# Mutating an antibody Fv against the InsH transposase N-terminal domain

The target is a transposase InsH N-terminal domain-containing protein from Eubacteriales.

Target sequence: MYSIDNQLKIEDFIFPYGELNQNNRWVKLTKIIPWNKFEARYAQKFINNGRPLKPFRIVLGSLIIKQKLNYSDRDTVEAIAENPYLQYFIGLKEFQH

Starting Fv, with heavy (HC) and light (LC) chains each numbered sequentially: VH: EVQLVESGPSLVKPSQTLSLTCSVTGDQRLLLAVNWIRKFPGNKLEFMGYIDPYGYLSYKPSLKSRISITRDTSKNQYFLQLNSVTAEDTATYYCARNLIDLGIFEIFIAYWGQGTSVTVSS VL: DIQMTQTTSSLSASLGDGITISCRASQDIKNDLNWYQQKPDGTVKLLIYYASNLNSGVPSRFSGSGSGTDYSLTISNLEQEDIATYFCQQDNYAPWTFGGGTKLEIK

Computed backbone of the complex, before any changes:
Amino acid sequence: MYSIDNQLKIEDFIFPYGELNQNNRWVKLTKIIPWNKFEARYAQKFINNGRPLKPFRIVLGSLIIKQKLNYSDRDTVEAIAENPYLQYFIGLKEFQH
Amino acid sequence: EVQLVESGPSLVKPSQTLSLTCSVTGDQRLLLAVNWIRKFPGNKLEFMGYIDPYGYLSYKPSLKSRISITRDTSKNQYFLQLNSVTAEDTATYYCARNLIDLGIFEIFIAYWGQGTSVTVSS
Amino acid sequence: DIQMTQTTSSLSASLGDGITISCRASQDIKNDLNWYQQKPDGTVKLLIYYASNLNSGVPSRFSGSGSGTDYSLTISNLEQEDIATYFCQQDNYAPWTFGGGTKLEIK
């Protein structure tokens, strides 16, 4: 189970084009969301005798972004691809092109 | 809006393999799991199994030796195979998709296809 | 497997009446209970999830209640379109299981 102490800090997120702002709204929101509780709830329902569930964070984070921005699935995926703060929000540790 | 459509044969002979396809439109990446559910004559419902967004499977134990659920994510299609069928497998087959309520963080089966009727008979 | 019991298989009621459909689980399912409506044409709609949450687009005359092992679906002010079979379903522990259904007829 993840804890608040295991949450990646924004300064440790690998971004090659400059420094990222700690006051960004998605960085702040990352600290508020109880990711471990949500991932544990998912695992309770969908893990039986199978392999341990990998981080649900990408799916959950994408759904939160979609709802908060009122985007389509396509626009959500495009926004995440373009925005390092959204990539951080969904639990990536390094900016992906 | 998510739509699910089941397709496949309406008649299958005993001992053969039943193969069904679920085609999902309207939301290709952000839904949780796809479930196969069947309704027997007499209106009893049976969950058969699911495949989640990561490809993890869960099958009803009584079906585990005969069932296979797979997917083609590029076509947003999900497949059910049920081997060695008998007349007891005559049913209407549904695929159904989970959603999440982010306000209370709860996950539930929300969208059902129209169902496809399958008869197993000689 | 968790057994879900709807002891009433059929109900008959008049337009404008209220009815309650009961569902019992063989063990505590911690509010992981959903209610589905199956129309005569075979289409299935989600009414209630997590015991008491009304699904979007469902009329407010539908409500869900209960906890632990005992749950209920209440339909007030019955309308002709409510002719259907109603199923409870647990999703606390796989495999998901359904009640036997309650068929509603309107006199």
């Amino acid at each position: 189970m993840y804890s608040i102490d295991n949450q990646l800090k924004i300064e440790d997120f690998i971004f090659p084009y400059g420094e990222l702002n700690q006051n960004n709204r998605w960085v702040k929101l990352t600290k508020i969301i109880p990711w471990n509780k949500f991932e544990a709830r998912y695992a309770q329902k969908f893990i039986n005798n199978g392999r341990p569930l990998k981080p649900f964070r990408i799916v959950l984070g994408s759904l939160i972004i979609k709802q908060k921005l009122n985007y389509s699935d396509r626009d959500t995926v495009e926004a995440i691809a373009e925005n390092p703060y959204l990539q951080y929000f969904i639990g990536l540790k390094e900016f992906q092109h | 809006e998510v739509q699910l459509v089941e397709s496949g044969p309406s008649l299958v002979k005993p001992s053969q393999t039943l193969s069904l396809t679920c085609s999902v439109t309207g939301d290709q990446r952000l839904l949780l799991a796809v479930n196969w559910i069947r309704k027997f004559p007499g209106n009893k419902l049976e969950f058969m199994g699911y495949i989640d967004p990561y490809g993890y499977l869960s099958y009803k134990p009584s079906l585990k030796s005969r069932i296979s659920i797979t997917r083609d994510t590029s076509k947003n299609q999900y497949f059910l195979q049920l081997n060695s069928v008998t007349a007891e497998d005559t049913a209407t087959y549904y695929c159904a998709r989970n959603l999440i309520d982010l306000g209370i963080f709860e996950i539930f089966i929300a969208y059902w296809g129209q169902g496809t009727s399958v008869t197993v008979s000689s | 497997d968790i057994q879900m019991t709807q002891t009433t298989s059929s109900l008959s009621a008049s337009l404008g009446d209220g009815i309650t459909i009961s569902c019992r689980a063989s063990q505590d399912i911690k509010n992981d209970l959903n209610w589905y409506q199956q129309k005569p044409d075979g289409t299935v709609k989600l009414l209630i999830y997590y015991a008491s949450n009304l699904n979007s687009g469902v009329p407010s005359r539908f409500s869900g209640s209960g906890s632990g092992t005992d749950y209920s679906l209440t339909i007030s002010n019955l309308e002709q379109e409510d002719i259907a079979t109603y199923f409870c379903q647990q999703d606390n522990y796989a495999p998901w299981t359904f009640g036997g259904g309650t068929k509603l007829e309107i006199k």

All structures and binding outcomes here are computational predictions, and none has been measured.

## Design 1: LC p.Ala94Gln

LC Ala94, in CDR-L3, only grazes target Asn48. Replacing it with glutamine leaves predicted binding about the same, so the starting design remains the running best.

The longer side chain rests against Asn48 and hydrogen-bonds to it and to the backbone of target Lys45. Polar groups give up bonds to water when they pair, which may be why these new contacts bring no net benefit.

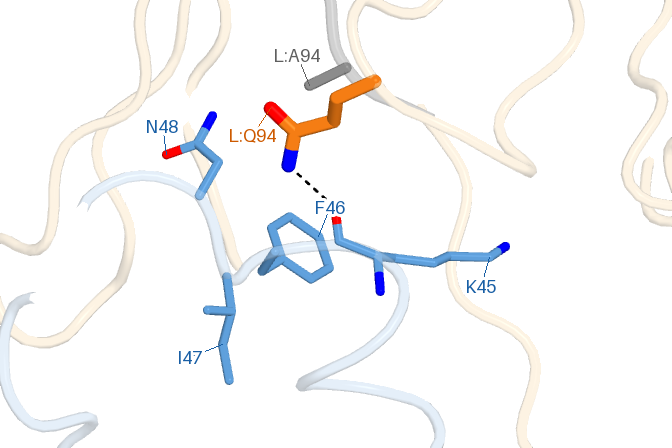
LC p.Ala94Gln beside target Lys45, Phe46, Ile47 and Asn48, with the old side chain gray, the new one orange and target residues blue. Throughout, dashed lines are the polar contacts of just the one model drawn; the text follows the consensus of the predictions, so the two can differ.

## Design 2: HC p.Leu32Ile

HC Leu32, in CDR-H1, lies against target Phe56. The mutation to isoleucine gives a large predicted loss, and leucine stays.

The variant has no reliable modelled pose, so its contacts cannot be read. The two residues are equally large and similarly hydrophobic, but isoleucine branches closer to the backbone. Shape therefore seems to matter here, either for meeting Phe56 or for holding the loop in place.

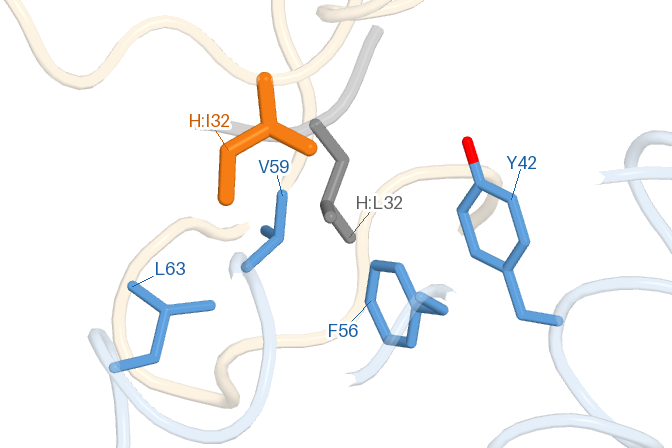
HC p.Leu32Ile overlaid on the earlier design's pose, with target Tyr42, Phe56, Val59 and Leu63.

## Design 3: HC p.Pro53Val

HC Pro53, in CDR-H2, makes only faint contact with target Tyr42. With valine in its place, predicted binding is stronger, and this design becomes the running best.

Val53 meets target Val59, while HC Leu32, Asp52 and Tyr54 all settle against Tyr42. Some contacts disappear, including HC Leu30 with target Asp73, HC Leu102 with target Gln67, and the hydrogen bond from HC Tyr54 to the target Pro55 backbone. The gain plausibly comes from added hydrophobic contact, helped by a loop freed from proline's backbone constraint.

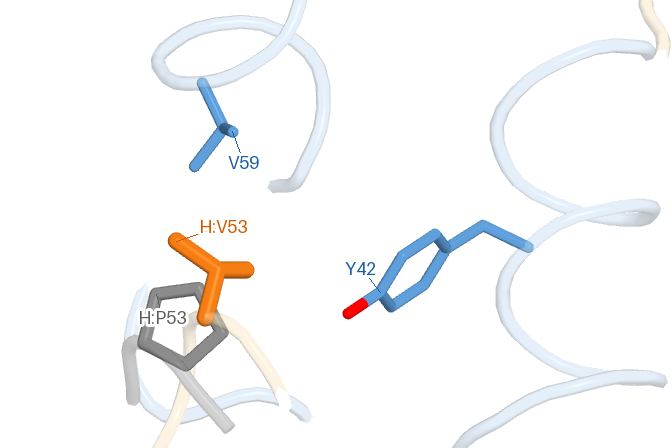
HC p.Pro53Val with target Tyr42 and Val59.

## Design 4: HC p.Gln28Lys

In CDR-H1, HC Gln28 brushes target Lys66 and Asp73. Lysine at this position is expected to hurt, and the mutation is dropped.

Lys28 finds no stable partner on the target, even with acidic Asp73 nearby. Repulsion from Lys66 is possible, but the contacts alone do not explain the loss.

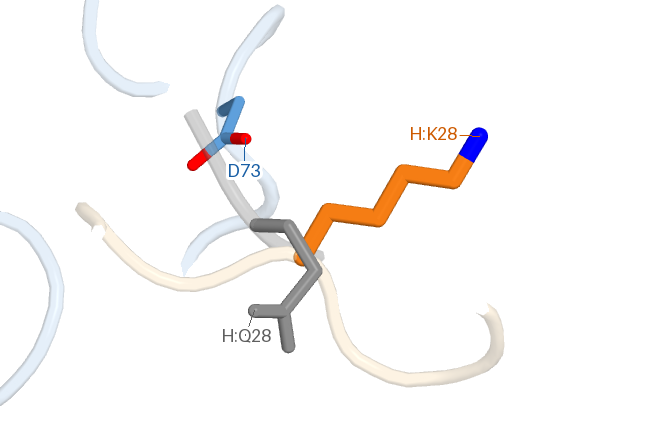
HC p.Gln28Lys with target Asp73.

## Design 5: HC p.Tyr50Phe

HC Tyr50, in CDR-H2, sets its ring against target Phe46 and hydrogen-bonds to that residue's backbone. Changing it to phenylalanine makes no appreciable difference to predicted binding, and the running best keeps tyrosine.

Phe50 preserves the ring contact but lacks the hydroxyl needed for the hydrogen bond. This suggests that the bond contributes little and that any value at this position lies mainly in the ring.

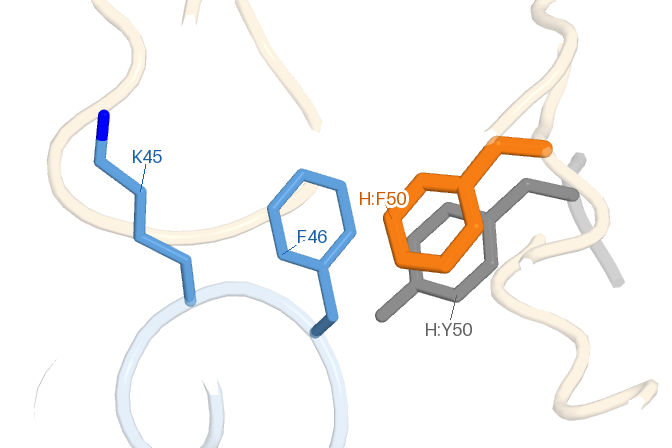
HC p.Tyr50Phe with target Lys45 and Phe46.

## Design 6: HC p.Gln28Ser

HC Gln28, with its light touch on target Lys66 and Asp73, now becomes serine. Predicted binding holds level, so glutamine remains.

Ser28 hydrogen-bonds to Asp73 through its own backbone. Elsewhere, HC Leu30 regains Asp73 and HC Leu102 regains target Gln67, while HC Leu32 leaves target Tyr42, and these and other shifts may cancel. Position 28 appears to accept either neutral polar residue more readily than positively charged lysine.

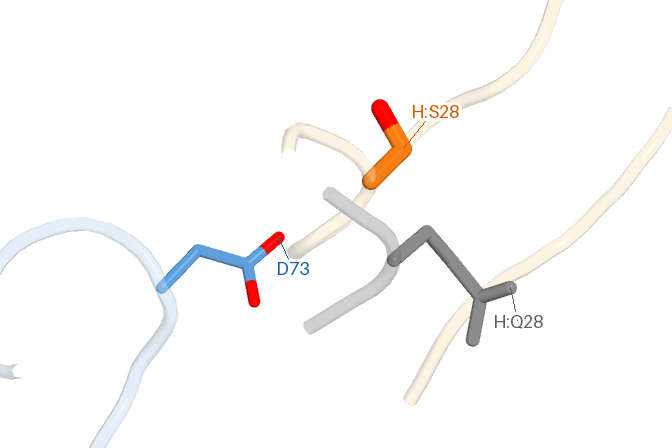
HC p.Gln28Ser with target Asp73.

## Design 7: HC p.Asn98Ile

HC Asn98 sits at the base of CDR-H3, against target Phe46. Predicted binding is far weaker with isoleucine, and the running best is unchanged.

Ile98 keeps no steady contact with the target. HC Asp52 and Tyr54 also lose their packing against target Tyr42, although HC Leu32 picks up target Val59. A hydrophobic residue might seem a natural neighbor for phenylalanine, but the compact, polar asparagine may support a loop shape that branched isoleucine disturbs.

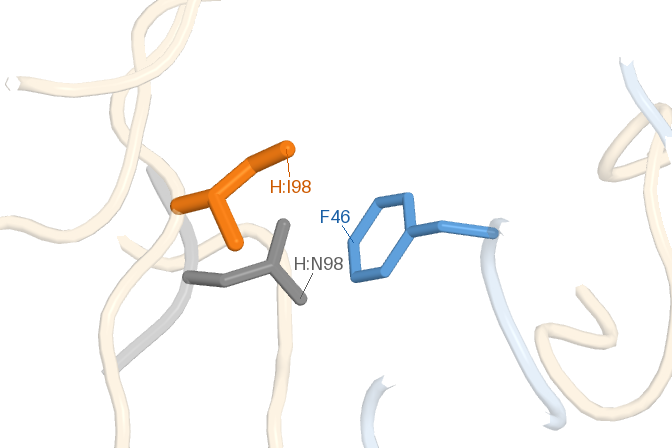
HC p.Asn98Ile with target Phe46.

## Design 8: HC p.Ile100Glu

HC Ile100, in CDR-H3, rests on the ring of target Phe38. Substituting glutamate is expected to hurt badly, so isoleucine is retained.

No trustworthy pose emerges for this variant. In the earlier pose, the position faces a largely nonpolar stretch of target helix. Burying a carboxylate there would probably strip away its water without supplying a compensating positive charge.

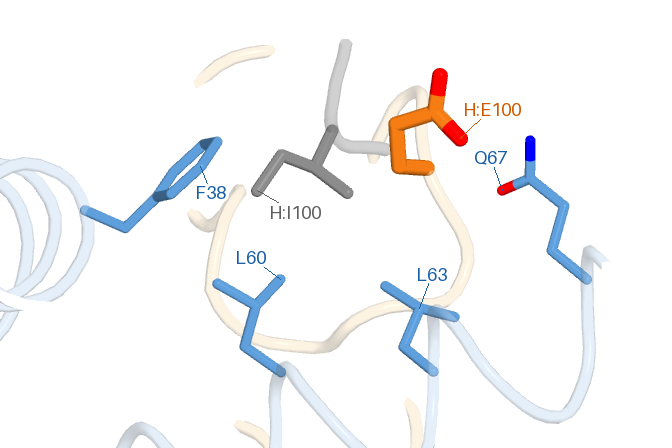
HC p.Ile100Glu overlaid on the earlier design's pose, with target Phe38, Leu60, Leu63 and Gln67.

## Design 9: LC p.Asn92Tyr

LC Asn92, in CDR-L3, uses its backbone to hydrogen-bond to target Gln44. Tyrosine brings neither a predicted gain nor a loss and is not carried forward.

Tyr92 makes the same backbone bond, and its ring adds no contact. A main-chain interaction can survive a large change of side chain, which likely explains the tolerance.

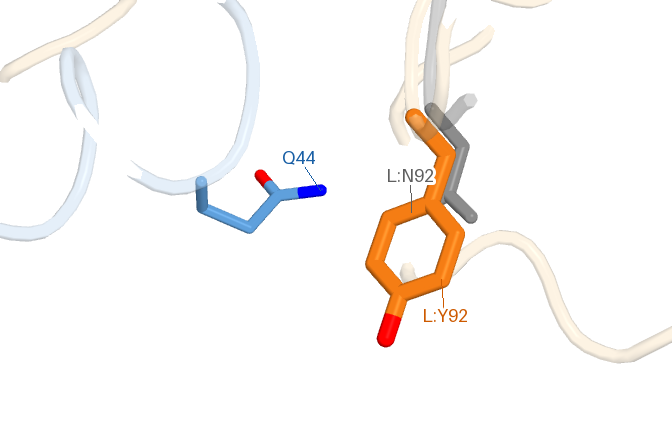
LC p.Asn92Tyr with target Gln44.

## Design 10: HC p.Tyr54Met

HC Tyr54, in CDR-H2, spreads across target Tyr42, Pro52, Leu53, Lys54, Phe56 and Val59, and hydrogen-bonds to the backbones of Lys54 and Phe56. Methionine yields a predicted gain and joins Val53 in the running best.

Met54 touches Tyr42, Leu53 and Pro55 and loses those hydrogen bonds. Around it, HC Val53 reaches Phe56, HC Leu32 trades Tyr42 for Val59, and HC Leu30 returns to target Asp73, while HC Tyr50 and Tyr56 lose bonds to the target backbone. A slimmer, flexible side chain may let its neighbors fit the hydrophobic surface better. A residue with extensive contacts can still be worth replacing.

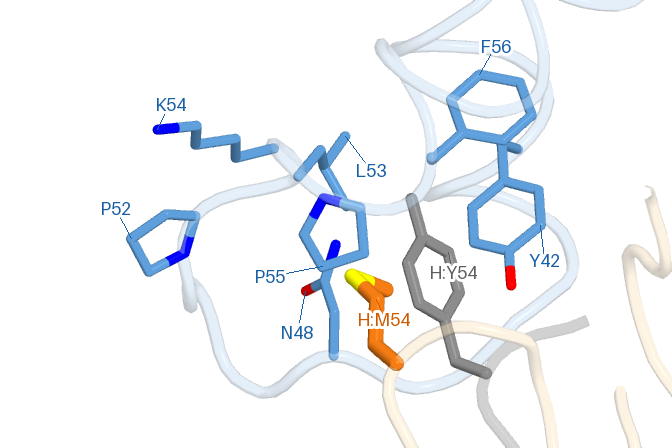
HC p.Tyr54Met with target Tyr42, Asn48, Pro52, Leu53, Lys54, Pro55 and Phe56.

## Design 11: HC p.Glu106Asp

HC Glu106, in CDR-H3, forms salt bridges with target Arg41 and Lys45. Shortening it to aspartate leaves predicted binding essentially unchanged, and glutamate stays.

Asp106 keeps both bridges. In addition, the HC Phe105 backbone bonds to Arg41 and LC Asp32 pairs with Lys45. The long, flexible target side chains can probably adjust to either acid, making exact length unimportant.

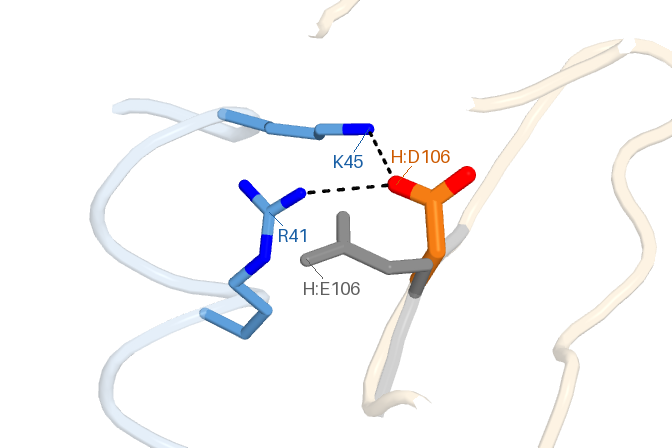
HC p.Glu106Asp with target Arg41 and Lys45.

## Design 12: HC p.Phe105Ile

In the running best, HC Phe105 of CDR-H3 lies against target Pro34, Lys37 and Phe38. The mutation to isoleucine is expected to help, and it is carried forward with Val53 and Met54.

Ile105 keeps Lys37 and Phe38 but exchanges Pro34 for Arg41. Those three target residues lie along one face of a helix, and lysine and arginine both offer nonpolar stems beneath their charged tips. A compact aliphatic side chain may nestle among them better than a flat ring does.

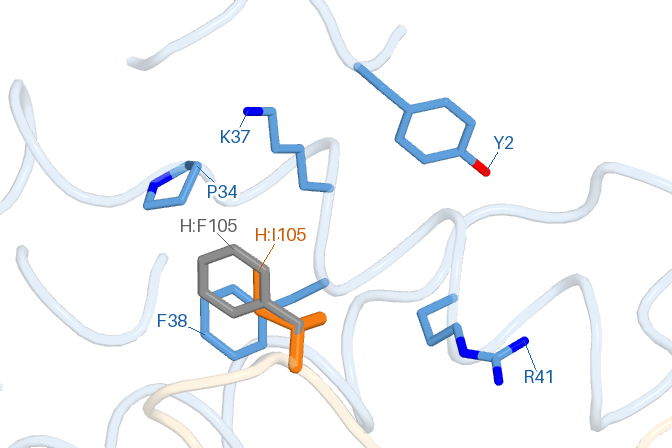
HC p.Phe105Ile with target Tyr2, Pro34, Lys37, Phe38 and Arg41.

## Design 13: HC p.Leu32His

HC Leu32 now contacts both target Phe56 and Val59. With histidine here, predicted binding is weaker, and the running best keeps leucine.

His32 loses both partners and merely skims target Leu63. HC Val53 also parts from target Pro55, and HC Ile100 from target Phe38. The polar ring seems a poor match for this nonpolar patch. Taken with the isoleucine result, this suggests that the position needs leucine's shape as well as its hydrophobicity.

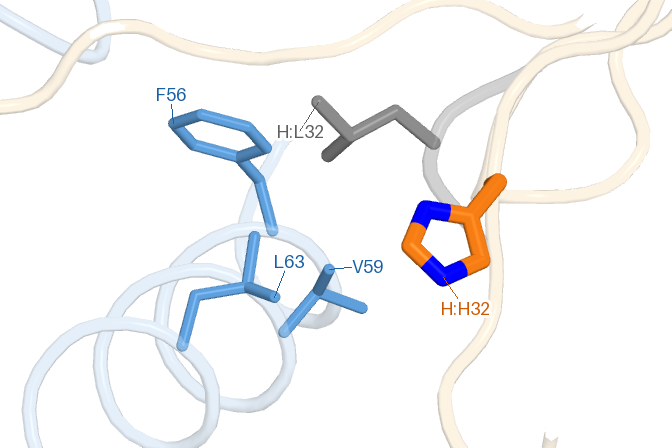
HC p.Leu32His with target Phe56, Val59 and Leu63.

## Design 14: HC p.Ile107Thr

HC Ile107, in CDR-H3, sits against target Tyr42 and Phe46, while its backbone hydrogen-bonds to target Lys45. Threonine produces a large predicted loss and is not kept.

The modelled pose is too uncertain to interpret. Threonine retains the branch near the backbone but is smaller and carries a hydroxyl, so it probably fills the space beside the aromatic rings poorly and adds unwanted polarity.

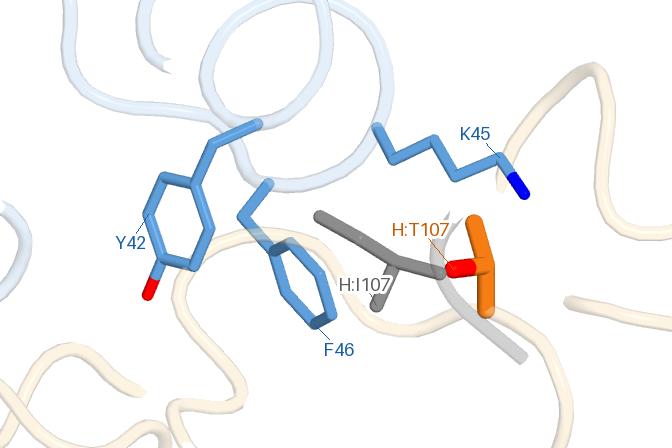
HC p.Ile107Thr overlaid on the earlier design's pose, with target Tyr42, Lys45 and Phe46.

## Design 15: HC p.Leu102Arg

HC Leu102, in CDR-H3, tucks against target Phe38, Ile64 and Gln67. When it becomes arginine, predicted binding is much weaker, so leucine remains.

This variant cannot be placed on the target with confidence. Arginine would bring a long, charged side chain into a mostly hydrophobic site on an already basic surface. Crowding and the cost of burying charge are both plausible causes.

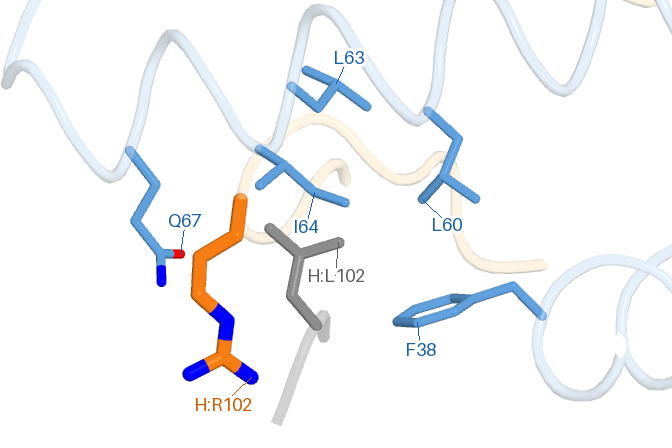
HC p.Leu102Arg overlaid on the earlier design's pose, with target Phe38, Leu60, Leu63, Ile64 and Gln67.

## The final design and what the target favors

The best design overall is Design 12, which carries HC p.Pro53Val/p.Tyr54Met/p.Phe105Ile and an unchanged LC. Its predicted binding is far stronger than that of the starting Fv, and its interface is modelled with confidence.

Final sequence: VH: EVQLVESGPSLVKPSQTLSLTCSVTGDQRLLLAVNWIRKFPGNKLEFMGYIDVMGYLSYKPSLKSRISITRDTSKNQYFLQLNSVTAEDTATYYCARNLIDLGIIEIFIAYWGQGTSVTVSS VL: DIQMTQTTSSLSASLGDGITISCRASQDIKNDLNWYQQKPDGTVKLLIYYASNLNSGVPSRFSGSGSGTDYSLTISNLEQEDIATYFCQQDNYAPWTFGGGTKLEIK

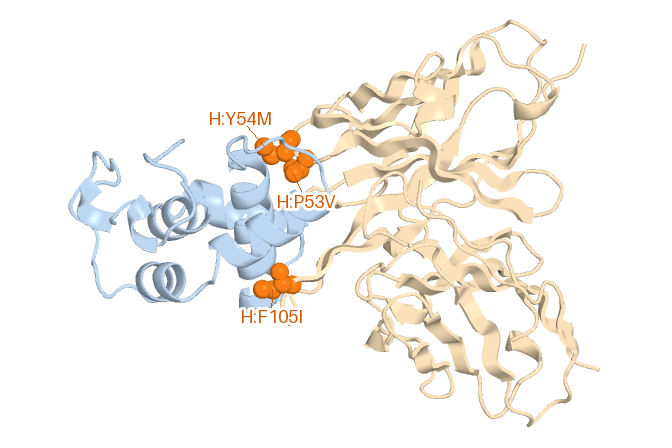
The whole final complex, with the target pale blue, the binder pale orange and side chains that differ from the start as orange spheres.

The predictions favor well-fitted nonpolar side chains across the target's hydrophobic face. In CDR-H3, HC Ile100, Leu102 and Ile105 surround target Phe38, and HC Ile107 meets target Tyr42 and Phe46. HC Leu32, Val53 and Met54 together cover target Leu53, Pro55, Phe56 and Val59. Isoleucine at HC 105 and methionine at HC 54 are preferred to the original aromatics, while either ring tested serves at HC 50. Asparagine is favored over isoleucine at HC 98, possibly for loop structure.

Target Arg41 and Lys45 are met by acids, namely HC Glu106, LC Asp32 and LC Asp91, with aspartate also acceptable at HC 106. LC 92 and 94 tolerate the mutations tried, and their polar contacts show no predicted payoff from those changes.

The predictions argue against charge at HC 100 or 102, a small polar residue at HC 107, lysine at HC 28, and either isoleucine or histidine at HC 32. Overall, they favor preserving the acidic contacts and refining the shape of the hydrophobic ones over adding hydrogen bonds.